# A minibinder against a MarR family transcriptional regulator

The starting design is a helical minibinder of 94 residues, directed at a MarR family transcriptional regulator from Alphaproteobacteria. All structures and binding outcomes here come from computational prediction, and none is an experimental measurement.

Target: MTEPKPQTIATWIALANANRVVLEGIEDALKAAGLPRLDWYDALLEIEKAGAAGIRPFDLKERLLLPQYGMSRLLDRMAKAGLVDRQGVENDGRGQIVSLTPEGRSVRRAMWPVYAERLTRSVEGSISQEEASDLARLLNKLAHPES

Starting design: MSPAEREVERLVGEYREALAREDYAEALRILRRIIRILFRDIDPITAFFVIQRLKFLLHREAMENDADDDLVDELFEELNARESEVLRRIYGED

Folding the sequences together gives this model.
């Protein structure tokens, strides 16, 4: 068994910490604006993309950028907030369709400027365009071994 | 390996077994016991790696069982919060 080299450990911890700091910054900005958490944004966006036909919760889960293992609970909270509609599928006892309400669309659209501003500040305020390109390339190598 | 580290390893084994039985309430109880030891008796870098192992085991079980359970969400929330706390300690943040 081979122990990881110090720089391997440092890379892993730095990756985890950078992700934490960037996400916390975005969450703080959303909270300060009185807007929902980031996991709501991801879900709202994918429901919006599905359009008026809506989307089944299982299919929605597959599209999310951030993993969601409590999809039904998340959707219930969003429905109680008036942002989504959950509708049963006639003659399909297991099925539901989720669609965006007008308020849900409005909230999703309000969230993007706040999210984008803080993401821009976090990344572009910290590293150059060249550094960002190199970092993205290296992270993609880690995410897609052999690619 | 210290006595605290040995106890953590034993509890990780129990956590894995609870997840395999889909006993998420027991898994959460064990997780909280592990967390207490990590934050009291274990250095932050070691604690970080233990937290990663616990997240990996949960992720694998959630995927394998296609779980949609509030307790699974609570397990992830606890682990993510504790990971953030450990990272703050590693980087000297208050």

Binder helices 3 and 4 form the interface. Ile45, Phe48, Phe49, Leu87 and Tyr91 cover a helical patch comprising target Ile9, Trp12, Ile13, Ala16 and Asn17, while Arg88 and Glu93 pair with target Glu24 and Arg20. At the other end, binder His59 and Phe76 meet target Tyr69, and binder Asp73 pairs with target Arg73.

Each variant is built on, and compared with, the best design so far, called the incumbent. Mutated positions always belong to the binder.

## The helical patch and the salt bridges

With leucine in place of Phe48 and tyrosine in place of Leu87, predicted affinity decreases sharply. The variant cannot be placed reliably on the target. Phe48 lies against target Trp12, Ile13 and Ala16, and Leu87 against target Ala16, Asn17 and Arg20. Shrinking one and enlarging the other may spoil a close fit.

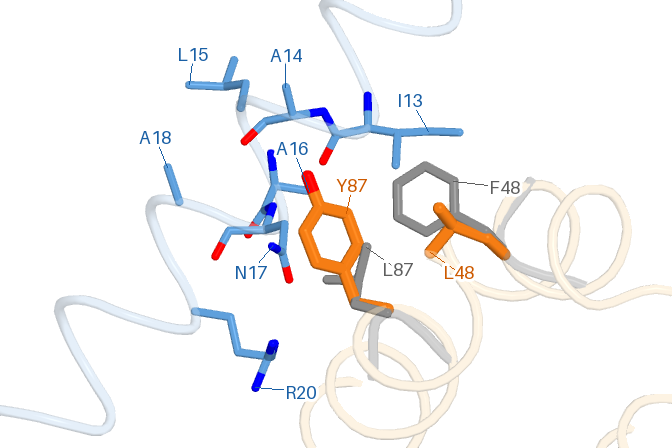
Tyr87 and Leu48 overlaid on the earlier pose near target Ile13, Ala16, Asn17 and Arg20, with old side chains gray, new ones orange and target residues blue. In every panel, a dashed line is a polar contact in that particular model; the text counts only contacts that most of the models share.

Asparagine in place of Asp69, together with glutamate in place of Asp73, is favored by the calculation, and this variant becomes the incumbent. Binder position 69 makes no persistent contact in either form, and Glu73 keeps the salt bridge to target Arg73. The longer acid may reach its partner more comfortably, but the contacts show no clear cause.

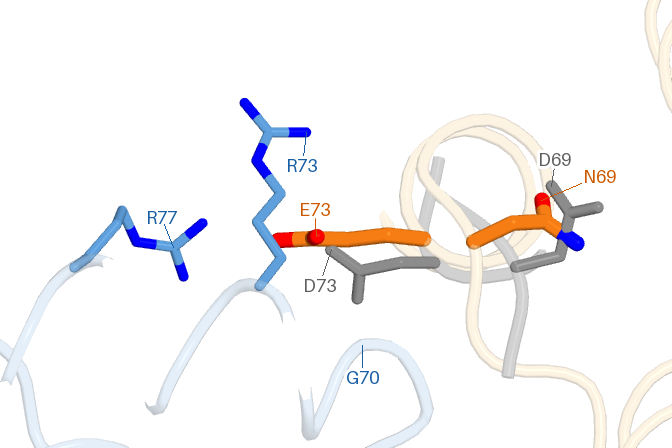
Glutamate in place of Asp73 and asparagine in place of Asp69, with target Gly70, Arg73 and Arg77.

Aspartate in place of Arg88 is predicted to destabilize the complex and is not kept. The arginine pairs with target Glu24 despite lying near the positive target Arg20. Aspartate pairs with Arg20 instead, and binder Leu87 loses touch with target Ala16. The bridge to Glu24 appears to be worth more than relief of the repulsion.

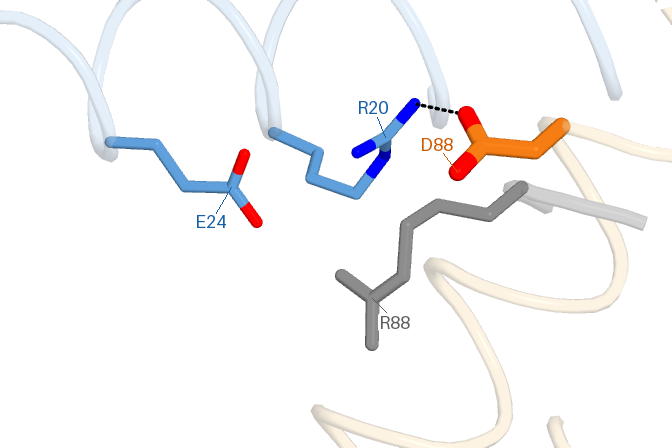
Aspartate in place of Arg88, with target Arg20 and Glu24.

Alanine in place of Leu54 leaves predicted affinity essentially unchanged, so the incumbent stays. Neither side chain engages the target consistently.

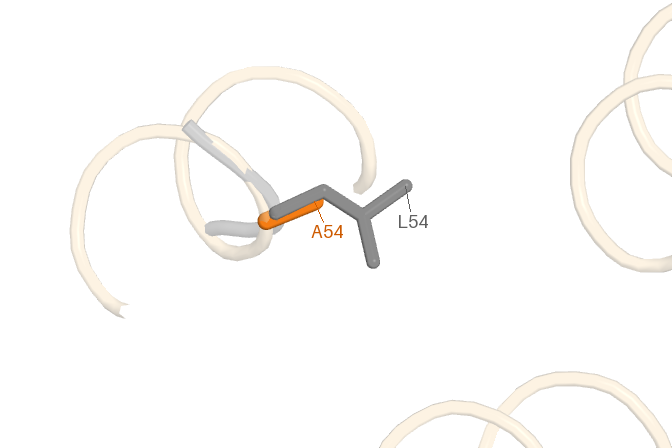
Alanine in place of Leu54, with no target residue near enough to draw.

## The edges of the patch and the binder loop

The calculation strongly disfavors valine in place of Phe76 combined with glutamate in place of Ser84. No dependable binding geometry emerges. Valine probably cannot replace the ring that meets target Tyr69, and a glutamate at position 84, where serine touches target Arg20, could be repelled by nearby target Glu24. Either mutation might be responsible.

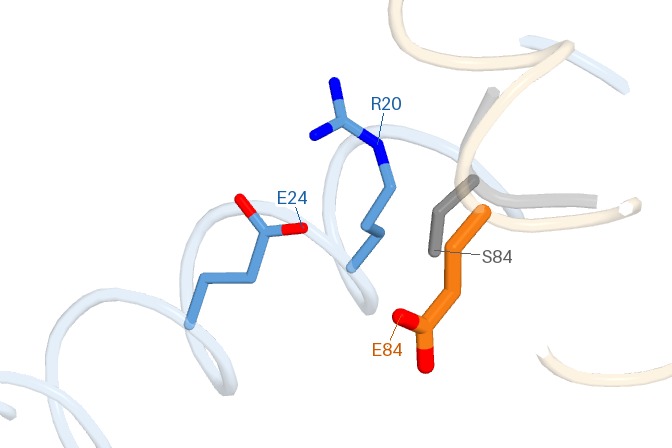
Glutamate in place of Ser84, with target Arg20 and Glu24.

Leucine in place of Phe49 increases predicted affinity and is carried forward. Phenylalanine touches target Ile9 and Trp12, whereas leucine touches only Trp12. A lost contact does not explain the gain, although the smaller side chain may sit more easily beside the indole ring.

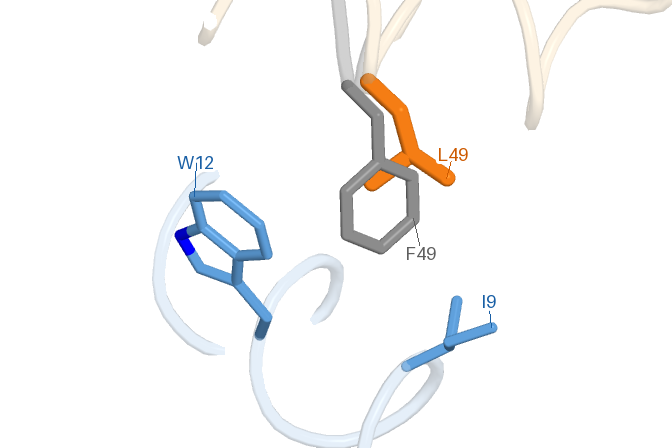
Leucine in place of Phe49, with target Ile9 and Trp12.

Leucine in place of Ala67 with arginine in place of Asn69 is predicted to destabilize the complex severely, and the binding mode becomes uncertain. In the incumbent, Ala67 grazes target Tyr69 and Asn69 has no regular partner. Added bulk may crowd this loop, and a positive charge may suit the neighborhood of target Arg73 poorly.

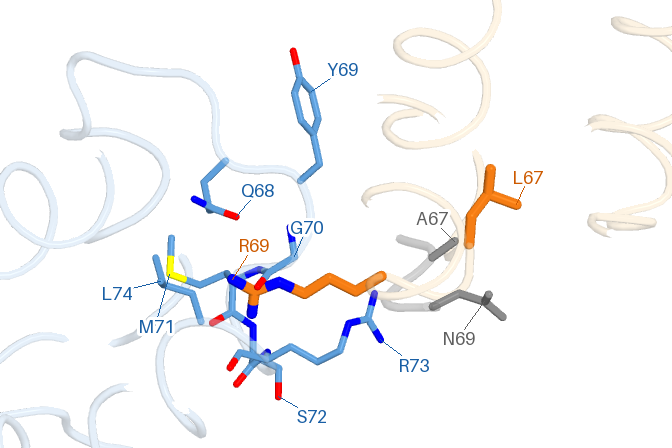
Arg69 and Leu67 overlaid on the earlier pose, beside target Gln68 to Leu74.

Predicted affinity increases with glycine in place of Val72 and tyrosine in place of Ser84, giving a new incumbent. The serine reaches only target Arg20, but the tyrosine lies along both Arg20 and Glu24, whose long side chains offer a surface for a ring. Gly72 lightly touches target Tyr69, which the valine does not reliably do.

Nearby, binder Asp68 shifts from target Ser72 to Arg73, binder Glu73 gains target Tyr69, and binder Phe76 gains target Pro67. Both mutations could contribute to the outcome.

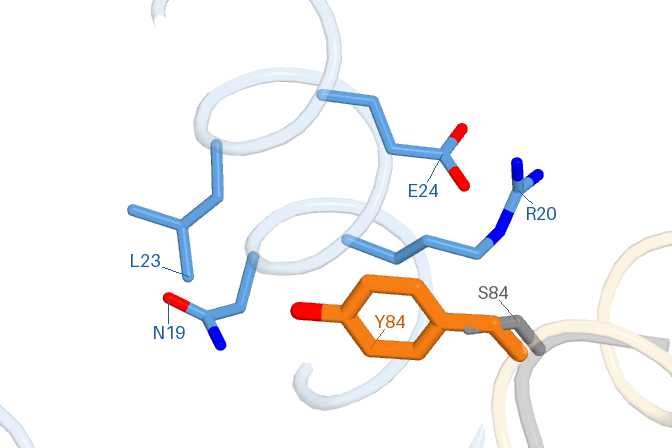
Tyrosine in place of Ser84, with target Asn19, Arg20, Leu23 and Glu24.

## Around target Tyr69 and Arg20

A large decrease in predicted affinity follows from glutamine in place of Leu58 and isoleucine in place of Leu87. Gln58 meets target Tyr69 more fully than the leucine does. Ile87, however, gives up target Ala16 and Arg20, keeps Asn17 and gains Ile13, while binder Ile45 loses Ile13. Branching close to the backbone may fit position 87 poorly, though the two mutations are not separated.

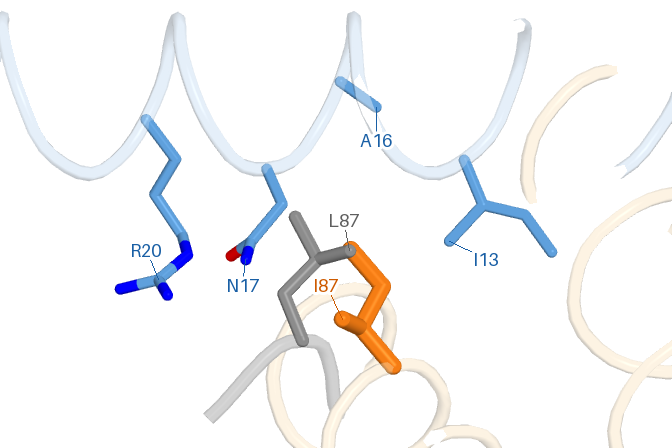
Isoleucine in place of Leu87, with target Ile13, Ala16, Asn17 and Arg20.

Tryptophan in place of Gly72 is disfavored by the calculation. For all its size, it only brushes target Tyr69, as glycine does. Binder His59 gains a hydrogen bond to that tyrosine, but the contacts of Asp68 with target Arg73, Glu73 with target Tyr69 and Phe76 with target Pro67 disappear. These contacts are also missing with valine, suggesting that glycine allows a closer approach.

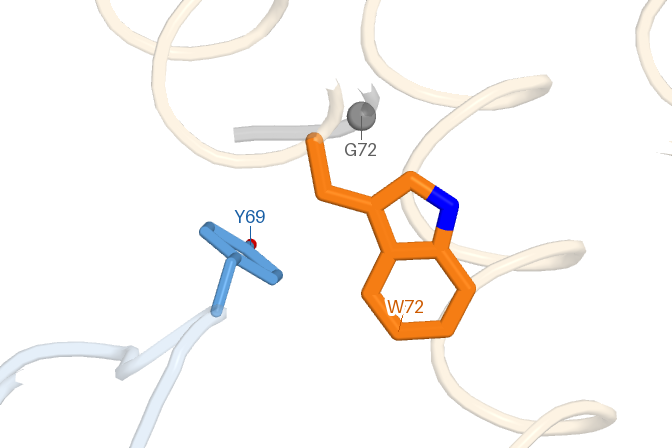
Tryptophan in place of Gly72, with target Tyr69.

When leucine in place of Asp66 accompanies histidine in place of Arg88, predicted affinity decreases steeply. Leu66 trades a salt bridge to target Lys61 for contact with target Tyr69. His88 hydrogen-bonds to target Arg20 but, like aspartate, forfeits the bridge to target Glu24. The lost charge pairs are a plausible cause, along with the loss of the same contacts that Trp72 disrupts.

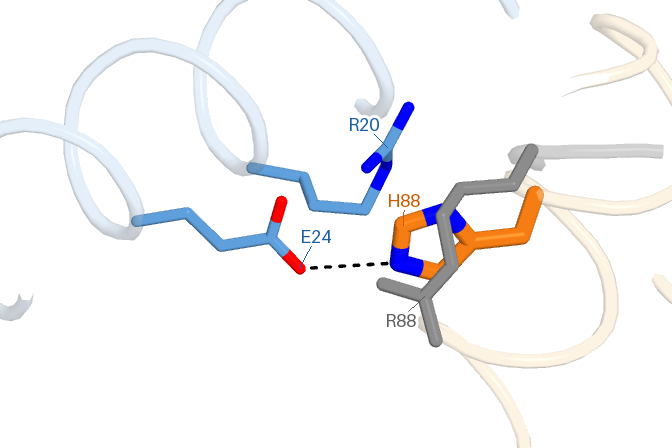
Histidine in place of Arg88, with target Arg20 and Glu24.

Leucine in place of Ile45 plus tyrosine in place of Asp68 is strongly disfavored by the calculation. Leu45 retains target Ile13 and adds Ile9. Tyr68 leaves target Arg73 for Tyr69, while binder Glu73 loses that tyrosine and Phe76 loses target Pro67 and Gln68. The losses cluster near the loop, which suggests, without proving, that Tyr68 is the more disruptive mutation.

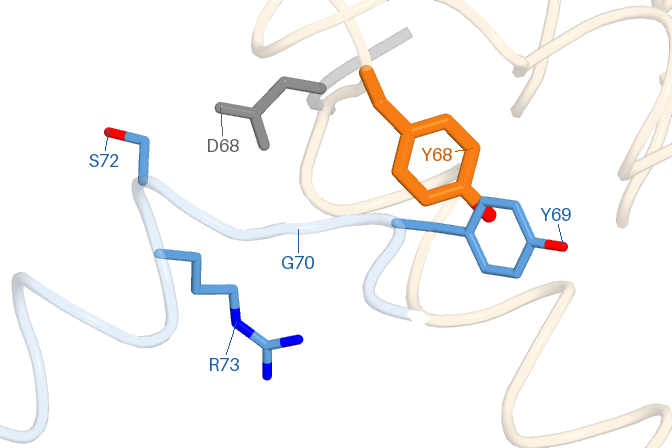
Tyrosine in place of Asp68, with target Tyr69, Gly70, Ser72 and Arg73.

## Helix 4 and its flanking loops

Pairing leucine in place of Ile45 with asparagine in place of Leu87 is predicted to destabilize the complex greatly. The calculation finds no trustworthy arrangement of the chains. Ile45 normally covers target Ile13, and leucine preserves its nonpolar character. Asparagine is the larger chemical change, putting an amide where Leu87 covers target Ala16.

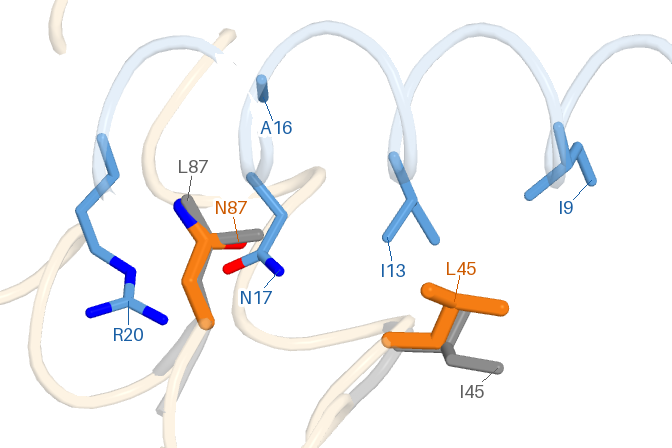
Asn87 and Leu45 overlaid on the earlier pose, with target Ile9, Ile13, Ala16, Asn17 and Arg20.

Phenylalanine in place of Tyr15 and of Tyr91 has no appreciable effect on predicted affinity, and the incumbent is retained. Position 15 has no lasting target contact. Phe91 meets target Ile13 and Asn17 just as tyrosine does, so the ring seems to matter more than its hydroxyl.

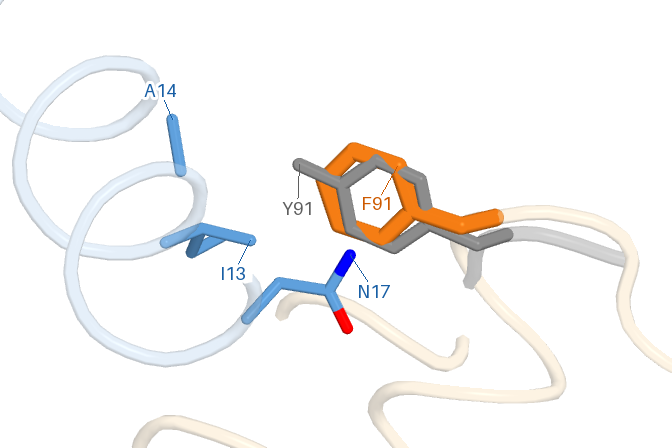
Phenylalanine in place of Tyr91, with target Ile13, Ala14 and Asn17.

With leucine in place of Asn69 and threonine in place of Glu93, the complex is predicted to be much less stable. Asn69 skims target Tyr69 and Arg73, whereas Leu69 forms a backbone hydrogen bond with that tyrosine, and binder Asp68 and Asp70 lose target Arg73. Thr93 scarcely reaches target Arg20, with which the glutamate forms a salt bridge. Weaker pairing with both arginines may account for the result.

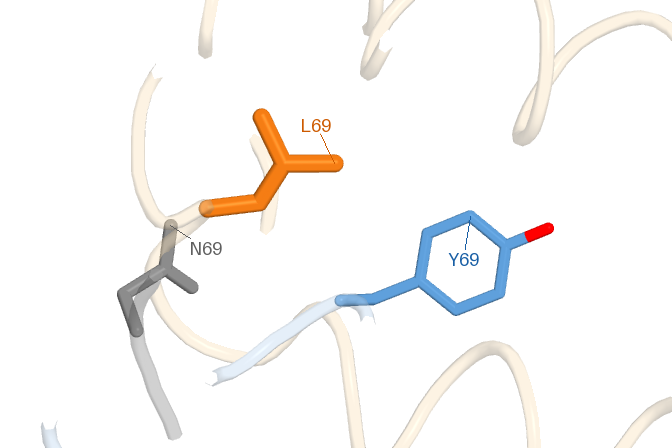
Leucine in place of Asn69 beside target Tyr69, with the old binder overlaid on the new pose.

Asparagine in place of Leu87, on its own, decreases predicted affinity drastically and leaves the binding mode unresolved. This mutation is therefore sufficient to explain the earlier result with Leu45. The shorter, polar side chain presumably cannot replace leucine against target Ala16, Asn17 and the aliphatic part of Arg20.

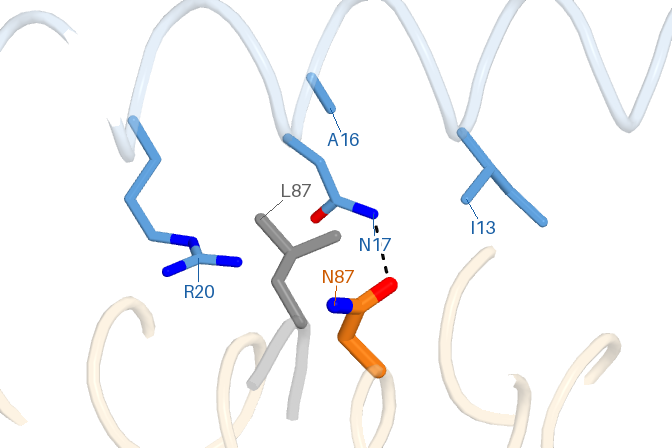
Asparagine in place of Leu87, with target Ile13, Ala16, Asn17 and Arg20.

## What the target wants from a binder

The best design carries Leu49, Asn69, Gly72, Glu73 and Tyr84. Its predicted affinity is far higher than that of the starting design, and its interface is modelled with confidence.

Final design: MSPAEREVERLVGEYREALAREDYAEALRILRRIIRILFRDIDPITAFLVIQRLKFLLHREAMENDADNDLGEELFEELNAREYEVLRRIYGED

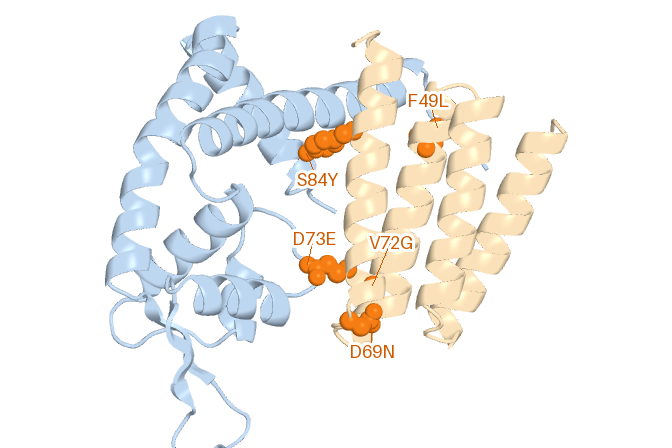
The final complex, with the target pale blue, the binder pale orange and side chains that differ from the start as orange spheres.

The predictions favor a closely fitted nonpolar surface over target Trp12, Ile13 and Ala16, supplied by binder Ile45, Phe48, Leu87, Ile90 and an aromatic ring at 91. Leucine is preferred to phenylalanine at 49. Leu87 has the clearest support, since every variant replacing it is strongly disfavored, although only asparagine is tested alone.

Around target Arg20 and Glu24, the favored arrangement is binder Tyr84 lying across both, with Arg88 and Glu93 supplying complementary charges. Near target Tyr69, it is the ring of Phe76 with a minimal residue at 72. Acidic binder residues surround that site: Asp66 pairs with target Lys61, Asp70 with target Arg73, and Glu73 with target Arg73 and Arg77.

The calculations argue against a polar residue at 87, an acid at 88 and a bulky side chain at 72. Less directly, because the evidence comes from paired mutations, they also disfavor large or hydrophobic replacements in the binder loop from 66 to 69.